# Refining a minibinder against a DUF433 domain-containing protein

The target is a DUF433 domain-containing protein from the Bacteroidota/Chlorobiota group.

Target sequence: MSEQELLSRIKIVPGVCGGRPTVRGLRITVSNILELLAGGMTELKILEEYPYLEREDIQACLNYASRLSSFSSEPLAATQV

Starting binder: SREILRKKLRIYLITKGAIERNIEELKEKGVLDEETYKNYMELLERLEKSNKELVKIAKEMEKQ

The two are predicted to dock like this:
Amino acid sequence: MSEQELLSRIKIVPGVCGGRPTVRGLRITVSNILELLAGGMTELKILEEYPYLEREDIQACLNYASRLSSFSSEPLAATQV
Amino acid sequence: SREILRKKLRIYLITKGAIERNIEELKEKGVLDEETYKNYMELLERLEKSNKELVKIAKEMEKQ
């Protein structure tokens, strides 16, 4: 799956999760996934516990997060996750 | 601006660690395909370039 196809899974929808980036418009944010990963969960463990998620969703979150870490990706406003 | 920098550095650390752990687990389970590996390695390279930039900016902020 191409990088553009992965990133297409990240949806910012007004009224959903406060307009934060979500996985496919579901009520789970990129930040939610990053917090699970930061707590030591791996891709396979997350998929086991959240059956409505796909491995490409986790890869999309990581791709999106890598783009946010770049300072040049930041407008003068706050970083959105 | 200092808060934004802190957030970007935190995102860097979380993302880098997650990618490294995911690669290792996929290898151990025998399910790491070449496309996934290449994509993750490209992300790690991008993260390291971004981290070098973030460190440079942080040092410039300390100079005043």

Every structure and outcome here is a computed prediction, not a laboratory measurement.

## Step 1: Y40F/S50A

The starting binder is the first template, the running best against which swaps are judged. On its second helix, Tyr40 hydrogen-bonds to target Glu43 and rests against Gln59 and Leu62, while Ser50 meets target Ser70.

Predicted binding is much weaker, so the template stays. Ala50 keeps its contact, but Phe40 only grazes target Glu43 and Leu62. The missing tyrosine hydroxyl is a plausible cause, though the swaps are not tested separately.

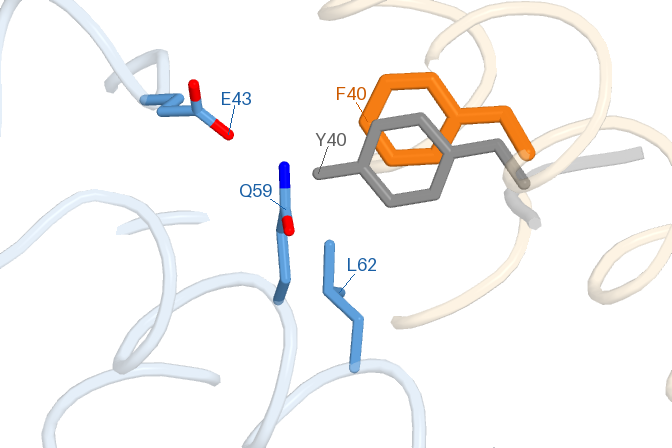
Y40F, with the old side chain in gray, the new in orange, and target Glu43, Gln59 and Leu62 in blue. These views use one predicted model apiece and draw its polar contacts as dashes; the text goes by what most predictions agree on, which may be fewer bonds.

## Step 2: K8A

Lys8, on the binder's first helix, hydrogen-bonds to target Ser73 and the backbone of Leu68 and Ser70, and lies along Ser69, Ser70 and Phe71.

The variant is a far poorer predicted binder and is dropped. Ala8 merely brushes target Ser69. The site probably needs both lysine's reach and its amino group, a good hydrogen-bond donor for backbone carbonyls.

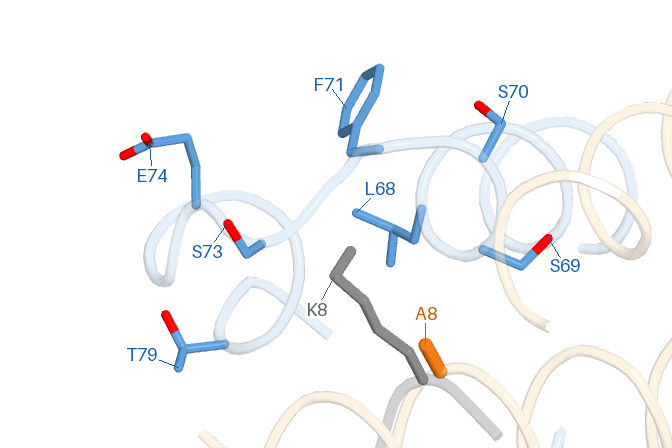
K8A beside target Leu68, Ser69, Ser70, Phe71 and Ser73.

## Step 3: K8F/E53Q

An aromatic ring replaces Lys8 and its hydrogen-bonding tip. On helix 2, Glu53, at the fringe of target Ser70 and Phe71, loses its charge.

The pair is expected to reduce affinity sharply and is discarded. No reliable bound arrangement emerges, so new contacts cannot be read, but step 2 casts suspicion on losing Lys8.

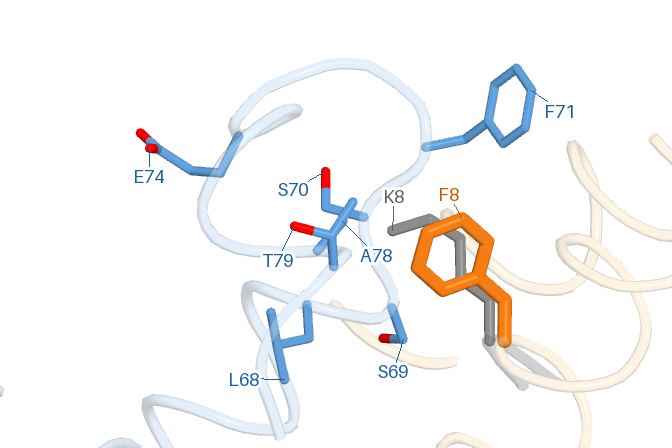
K8F with target Leu68, Ser69, Ser70 and Phe71.

## Step 4: S1Y/I11T

Ser1, at the binder's N-terminus, scarcely reaches target Phe71. Ile11, on helix 1, sits against target Ala65 and Leu68.

This is expected to be a much weaker binder, and neither swap is kept. Tyr1 finds no lasting partner, and Thr11 retains only target Ala65. A smaller, more polar side chain may cover this hydrophobic patch poorly.

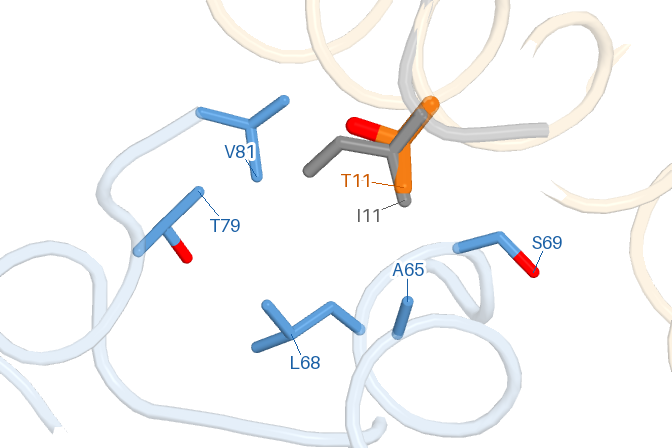
I11T near target Ala65, Leu68 and Ser69.

## Step 5: L9F

Leu9, on helix 1, has no consistent contact with the target.

Predicted binding is essentially unchanged, and the template keeps leucine. Binder Leu5 now meets target Phe71, but Phe9 itself stays out of the interface, which probably explains the indifference.

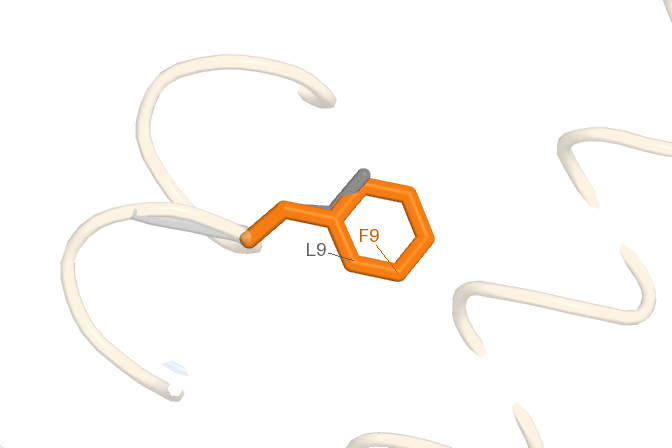
L9F, with no target residue near enough to draw.

## Step 6: Y12F/S50N

Tyr12, on helix 1, skims target Ser69, and Ser50, on helix 2, rests against target Ser70.

Predicted binding is stronger, and the variant becomes the template. Phe12 remains marginal, whereas Asn50 hydrogen-bonds to target Ser69 and the Ser66 backbone while still touching Ser70. Binder Arg46 also settles against target Ser66. The longer amide seems well matched to this serine-rich surface, although Phe12 may contribute.

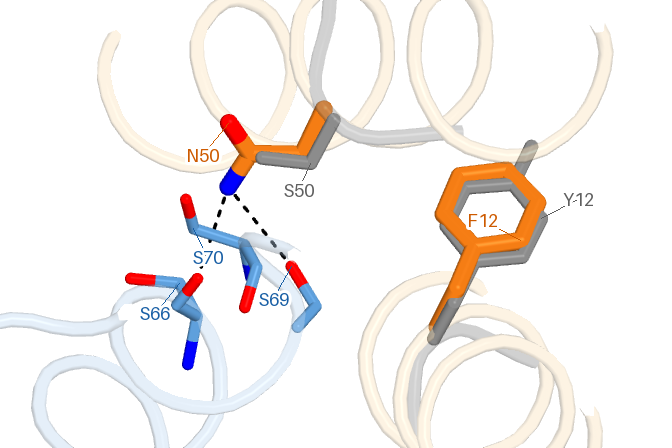
S50N and Y12F with target Ser66, Ser69 and Ser70.

## Step 7: R21L

Arg21, on helix 1, donates a hydrogen bond to the backbone of target Leu37.

Leucine is expected to reduce affinity greatly, so arginine stays. Leu21 makes only glancing contact with target Thr42. Its short, nonpolar side chain cannot replace the hydrogen bond, which likely anchors this part of the helix.

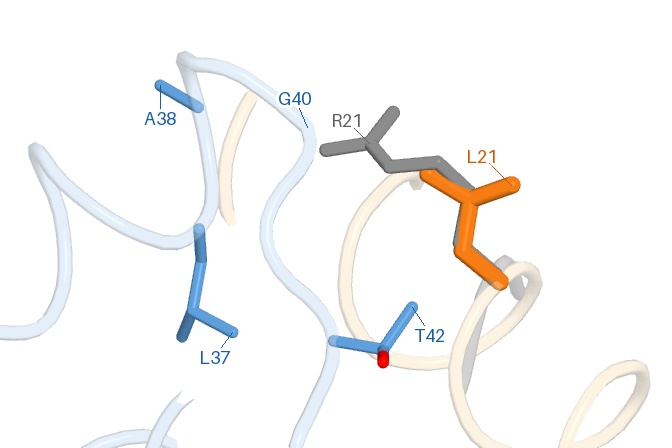
R21L facing target Leu37, Ala38, Gly40 and Thr42.

## Step 8: T36S

Thr36, early in helix 2, hydrogen-bonds to target Arg55.

The result is a better predicted binder and the new template. Ser36 bonds to target Gln59 instead, perhaps because removing the methyl group lets the hydroxyl turn more freely. The gain comes despite binder Glu42 now lying near another negative charge, target Glu3.

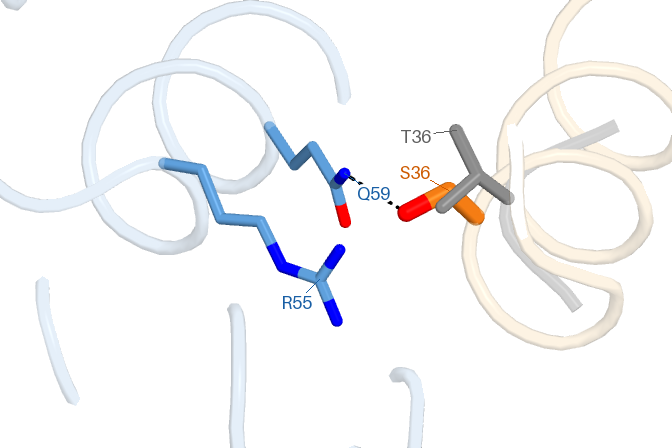
T36S with target Arg55 and Gln59.

## Step 9: I4K/E42S

Ile4, on helix 1, hardly reaches target Phe71, while Glu42, on helix 2, sits close to target Glu3.

Together the swaps are expected to enhance affinity, and both carry forward. Lys4 lies against target Phe71 and hydrogen-bonds to its backbone. Ser42 has no stable partner in this model, and binder Lys29 leaves target Leu44. The new bond, relief of charge repulsion, or both could explain the gain.

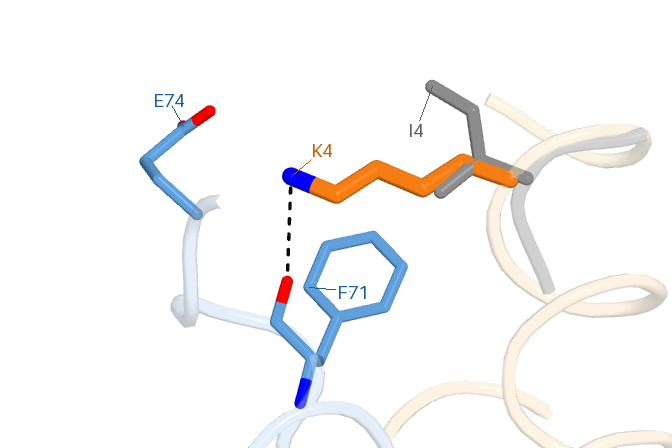
I4K beside target Phe71 and Glu74.

## Step 10: L26R/Y40W

Leu26, on helix 1, leans on target Leu44. Tyr40 bonds to target Glu43 and covers Gln59 and Leu62.

Predicted binding is far weaker, leaving the template unchanged. Arg26 forms a salt bridge with target Glu43 but approaches the target's positive Arg55. Trp40 keeps the packing without the hydrogen bond, and binder Lys4 loses target Phe71. Repulsion or the bulkier ring may outweigh contacts gained elsewhere.

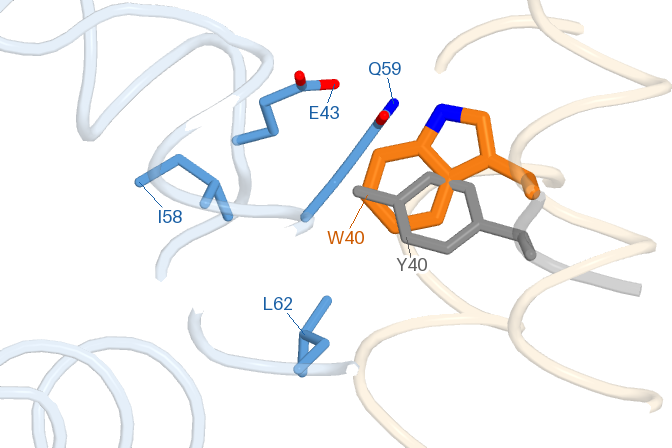
Y40W among target Glu43, Ile58, Gln59 and Leu62.

## Step 11: T15A/L43A

Thr15, on helix 1, contacts target Ala65 and Ser66. Leu43, on helix 2, contacts target Leu62 and Asn63.

This variant is expected to be a stronger binder and takes over as the template. Both alanines touch the target only lightly, but binder Arg10 gains a salt bridge to target Glu35, and binder Ile14 and Ala18 gain packing against target Leu34 and Leu62, respectively. Binder Arg46 loses a bond to target Asn63. Smaller side chains may let the helices seat more closely.

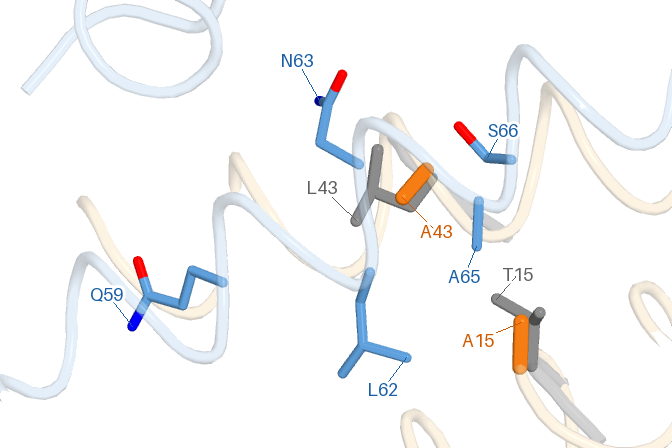
L43A and T15A with target Leu62, Asn63, Ala65 and Ser66.

## Step 12: K8Y/A15Y

Tyrosines replace Lys8, now bonded to the target backbone at Leu68, Ser70 and Ser73, and Ala15, which brushes target Leu62 and Ala65.

A much poorer predicted binder results, and it is set aside. Its placement is too uncertain to assign contacts. Losing the lysine's bonds and crowding position 15 are both plausible causes.

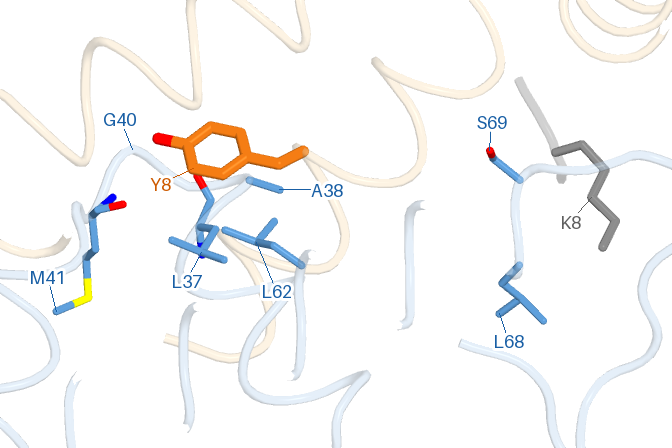
K8Y laid onto the template's pose, with target residues including Leu37, Leu62, Leu68 and Ser69.

## Step 13: L5R/Y40K

Positive charges replace Leu5, which sits against target Phe71 from helix 1, and Tyr40, the partner of target Glu43, Gln59 and Leu62.

The expected effect is a large reduction in affinity, so neither is adopted. Arg5 makes no persistent contact, and Lys40 only hydrogen-bonds to target Gln59. Binder Lys4 and Lys8 also lose backbone bonds. Lost nonpolar packing at either site may loosen the fit.

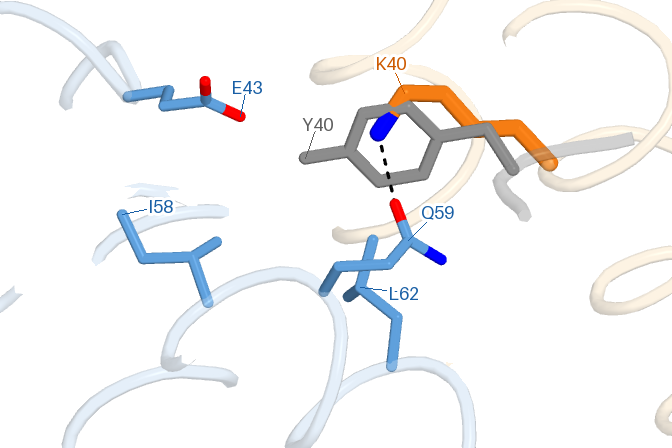
Y40K near target Glu43, Gln59 and Leu62.

## Step 14: Y40R

Here Tyr40 changes alone, giving up the ring that meets target Gln59 and Leu62 and the hydroxyl that bonds to Glu43.

Predicted binding is much weaker, and tyrosine remains. Arg40 forms a salt bridge with target Glu43 but lacks the packing, while binder Lys4 loses target Phe71 and Glu74. Charge pairing apparently cannot substitute for a ring and hydroxyl together.

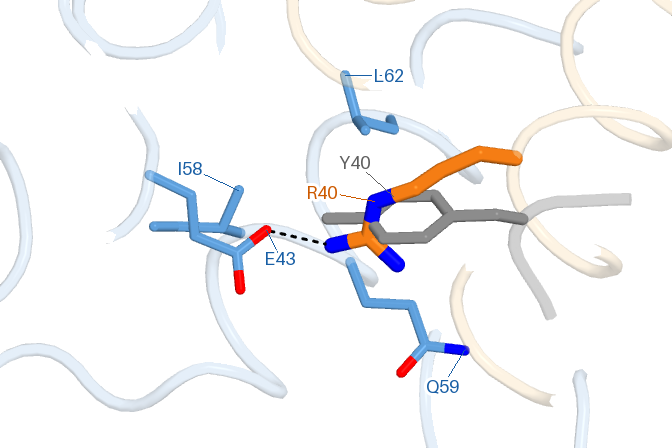
Y40R with target Glu43, Ile58, Gln59 and Leu62.

## Step 15: K8I/N22Y

Lys8 grips the target stretch from Leu68 to Ser73. Farther along helix 1, Asn22 nestles against target Thr42 and Glu43, bonding to the latter's backbone.

The design is expected to be a far weaker binder and is not retained. It adopts no dependable position on the target. Isoleucine cannot supply lysine's hydrogen bonds, and tyrosine may be too large at 22, but their effects cannot be separated.

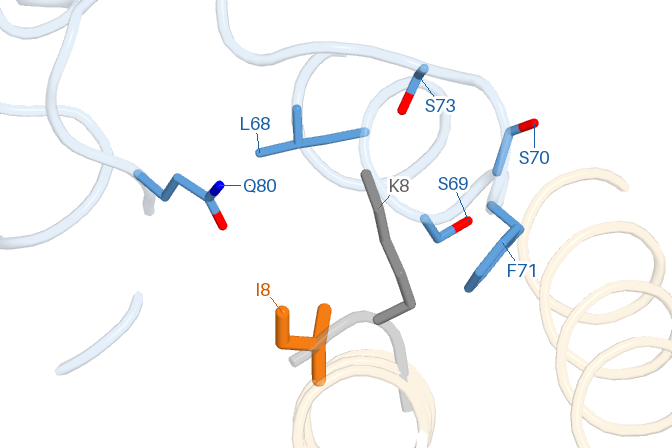
K8I laid onto the template's pose, beside target Leu68, Ser70, Phe71 and Ser73.

## Step 16: I19K/S36G

Ile19, on helix 1, presses against target Leu62, and Ser36 hydrogen-bonds to target Gln59.

These swaps are expected to reduce affinity substantially, and the template stands. The modelled complex is too uncertain to show why. Lysine could bury a charge against a hydrophobic surface, while glycine removes a hydroxyl and tends to destabilize helices.

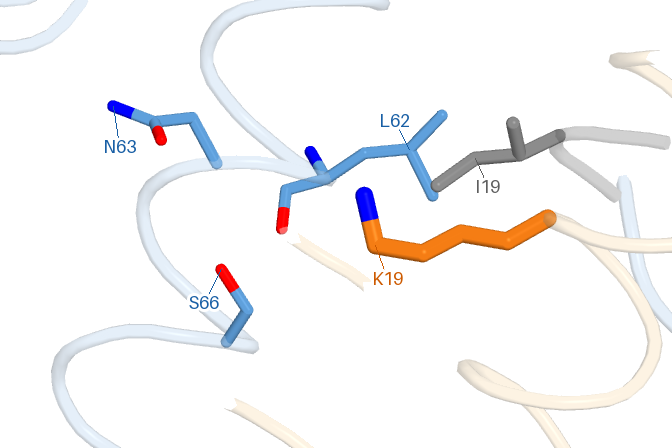
I19K near target Leu62, Asn63 and Ser66.

## Step 17: L5T/E53L

Leu5 rests on target Phe71, while Glu53 only skirts target Ser70 and Phe71.

Predicted binding is far weaker, and both swaps are dropped. Thr5 still meets target Phe71, and Leu53 has no regular partner. Binder Asn39 gains a bond to target Gln59, but binder Lys4 loses target Phe71 and Glu74. Contacts at the swapped positions explain little, so the harm may be indirect.

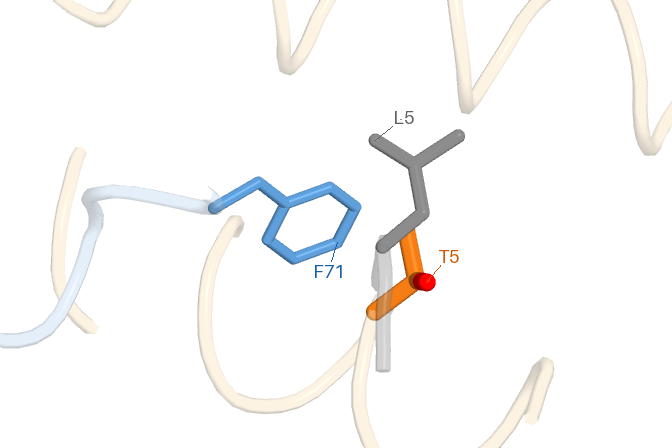
L5T beside target Phe71.

## The resulting design

The best design is the template from step 11, carrying I4K/Y12F/T15A/T36S/E42S/L43A/S50N. It is a far better predicted binder than the start, with a confidently modelled interface.

Final binder: SREKLRKKLRIFLIAKGAIERNIEELKEKGVLDEESYKNYMSALERLEKNNKELVKIAKEMEKQ

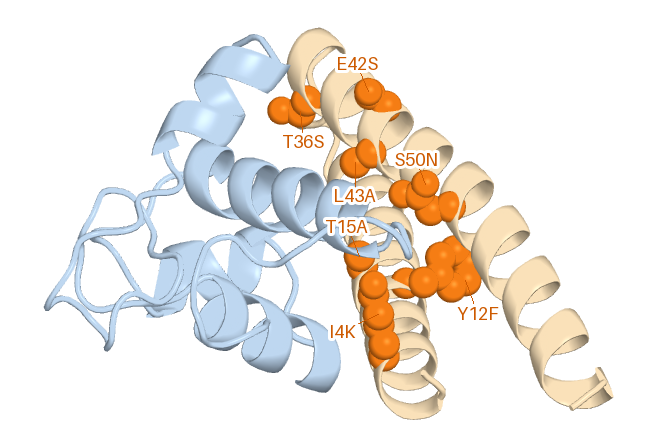
The final complex, with the target pale blue, the binder pale orange and side chains that differ from the start as orange spheres.

## What this target wants from a binder

The predictions favor three binder anchors, each supported by a single swap. Lys8 offers a long hydrogen-bond donor to the target backbone around Ser70, and Arg21 does likewise at target Leu37. Tyr40 combines a hydroxyl for target Glu43 with a ring for Gln59 and Leu62.

Serine is preferred over threonine at binder position 36. Paired swaps, with less certain credit, favor Asn50 against the target's serines alongside Phe12, Lys4 near target Phe71 alongside a neutral Ser42, and small side chains at 15 and 43. They also suggest keeping the binder's Leu5, Ile11, Ile19 and Leu26 hydrophobic.

The predictions discourage stripping hydrogen-bonding groups from the anchors, placing charges on hydrophobic contacts, and trading Tyr40 for a salt bridge.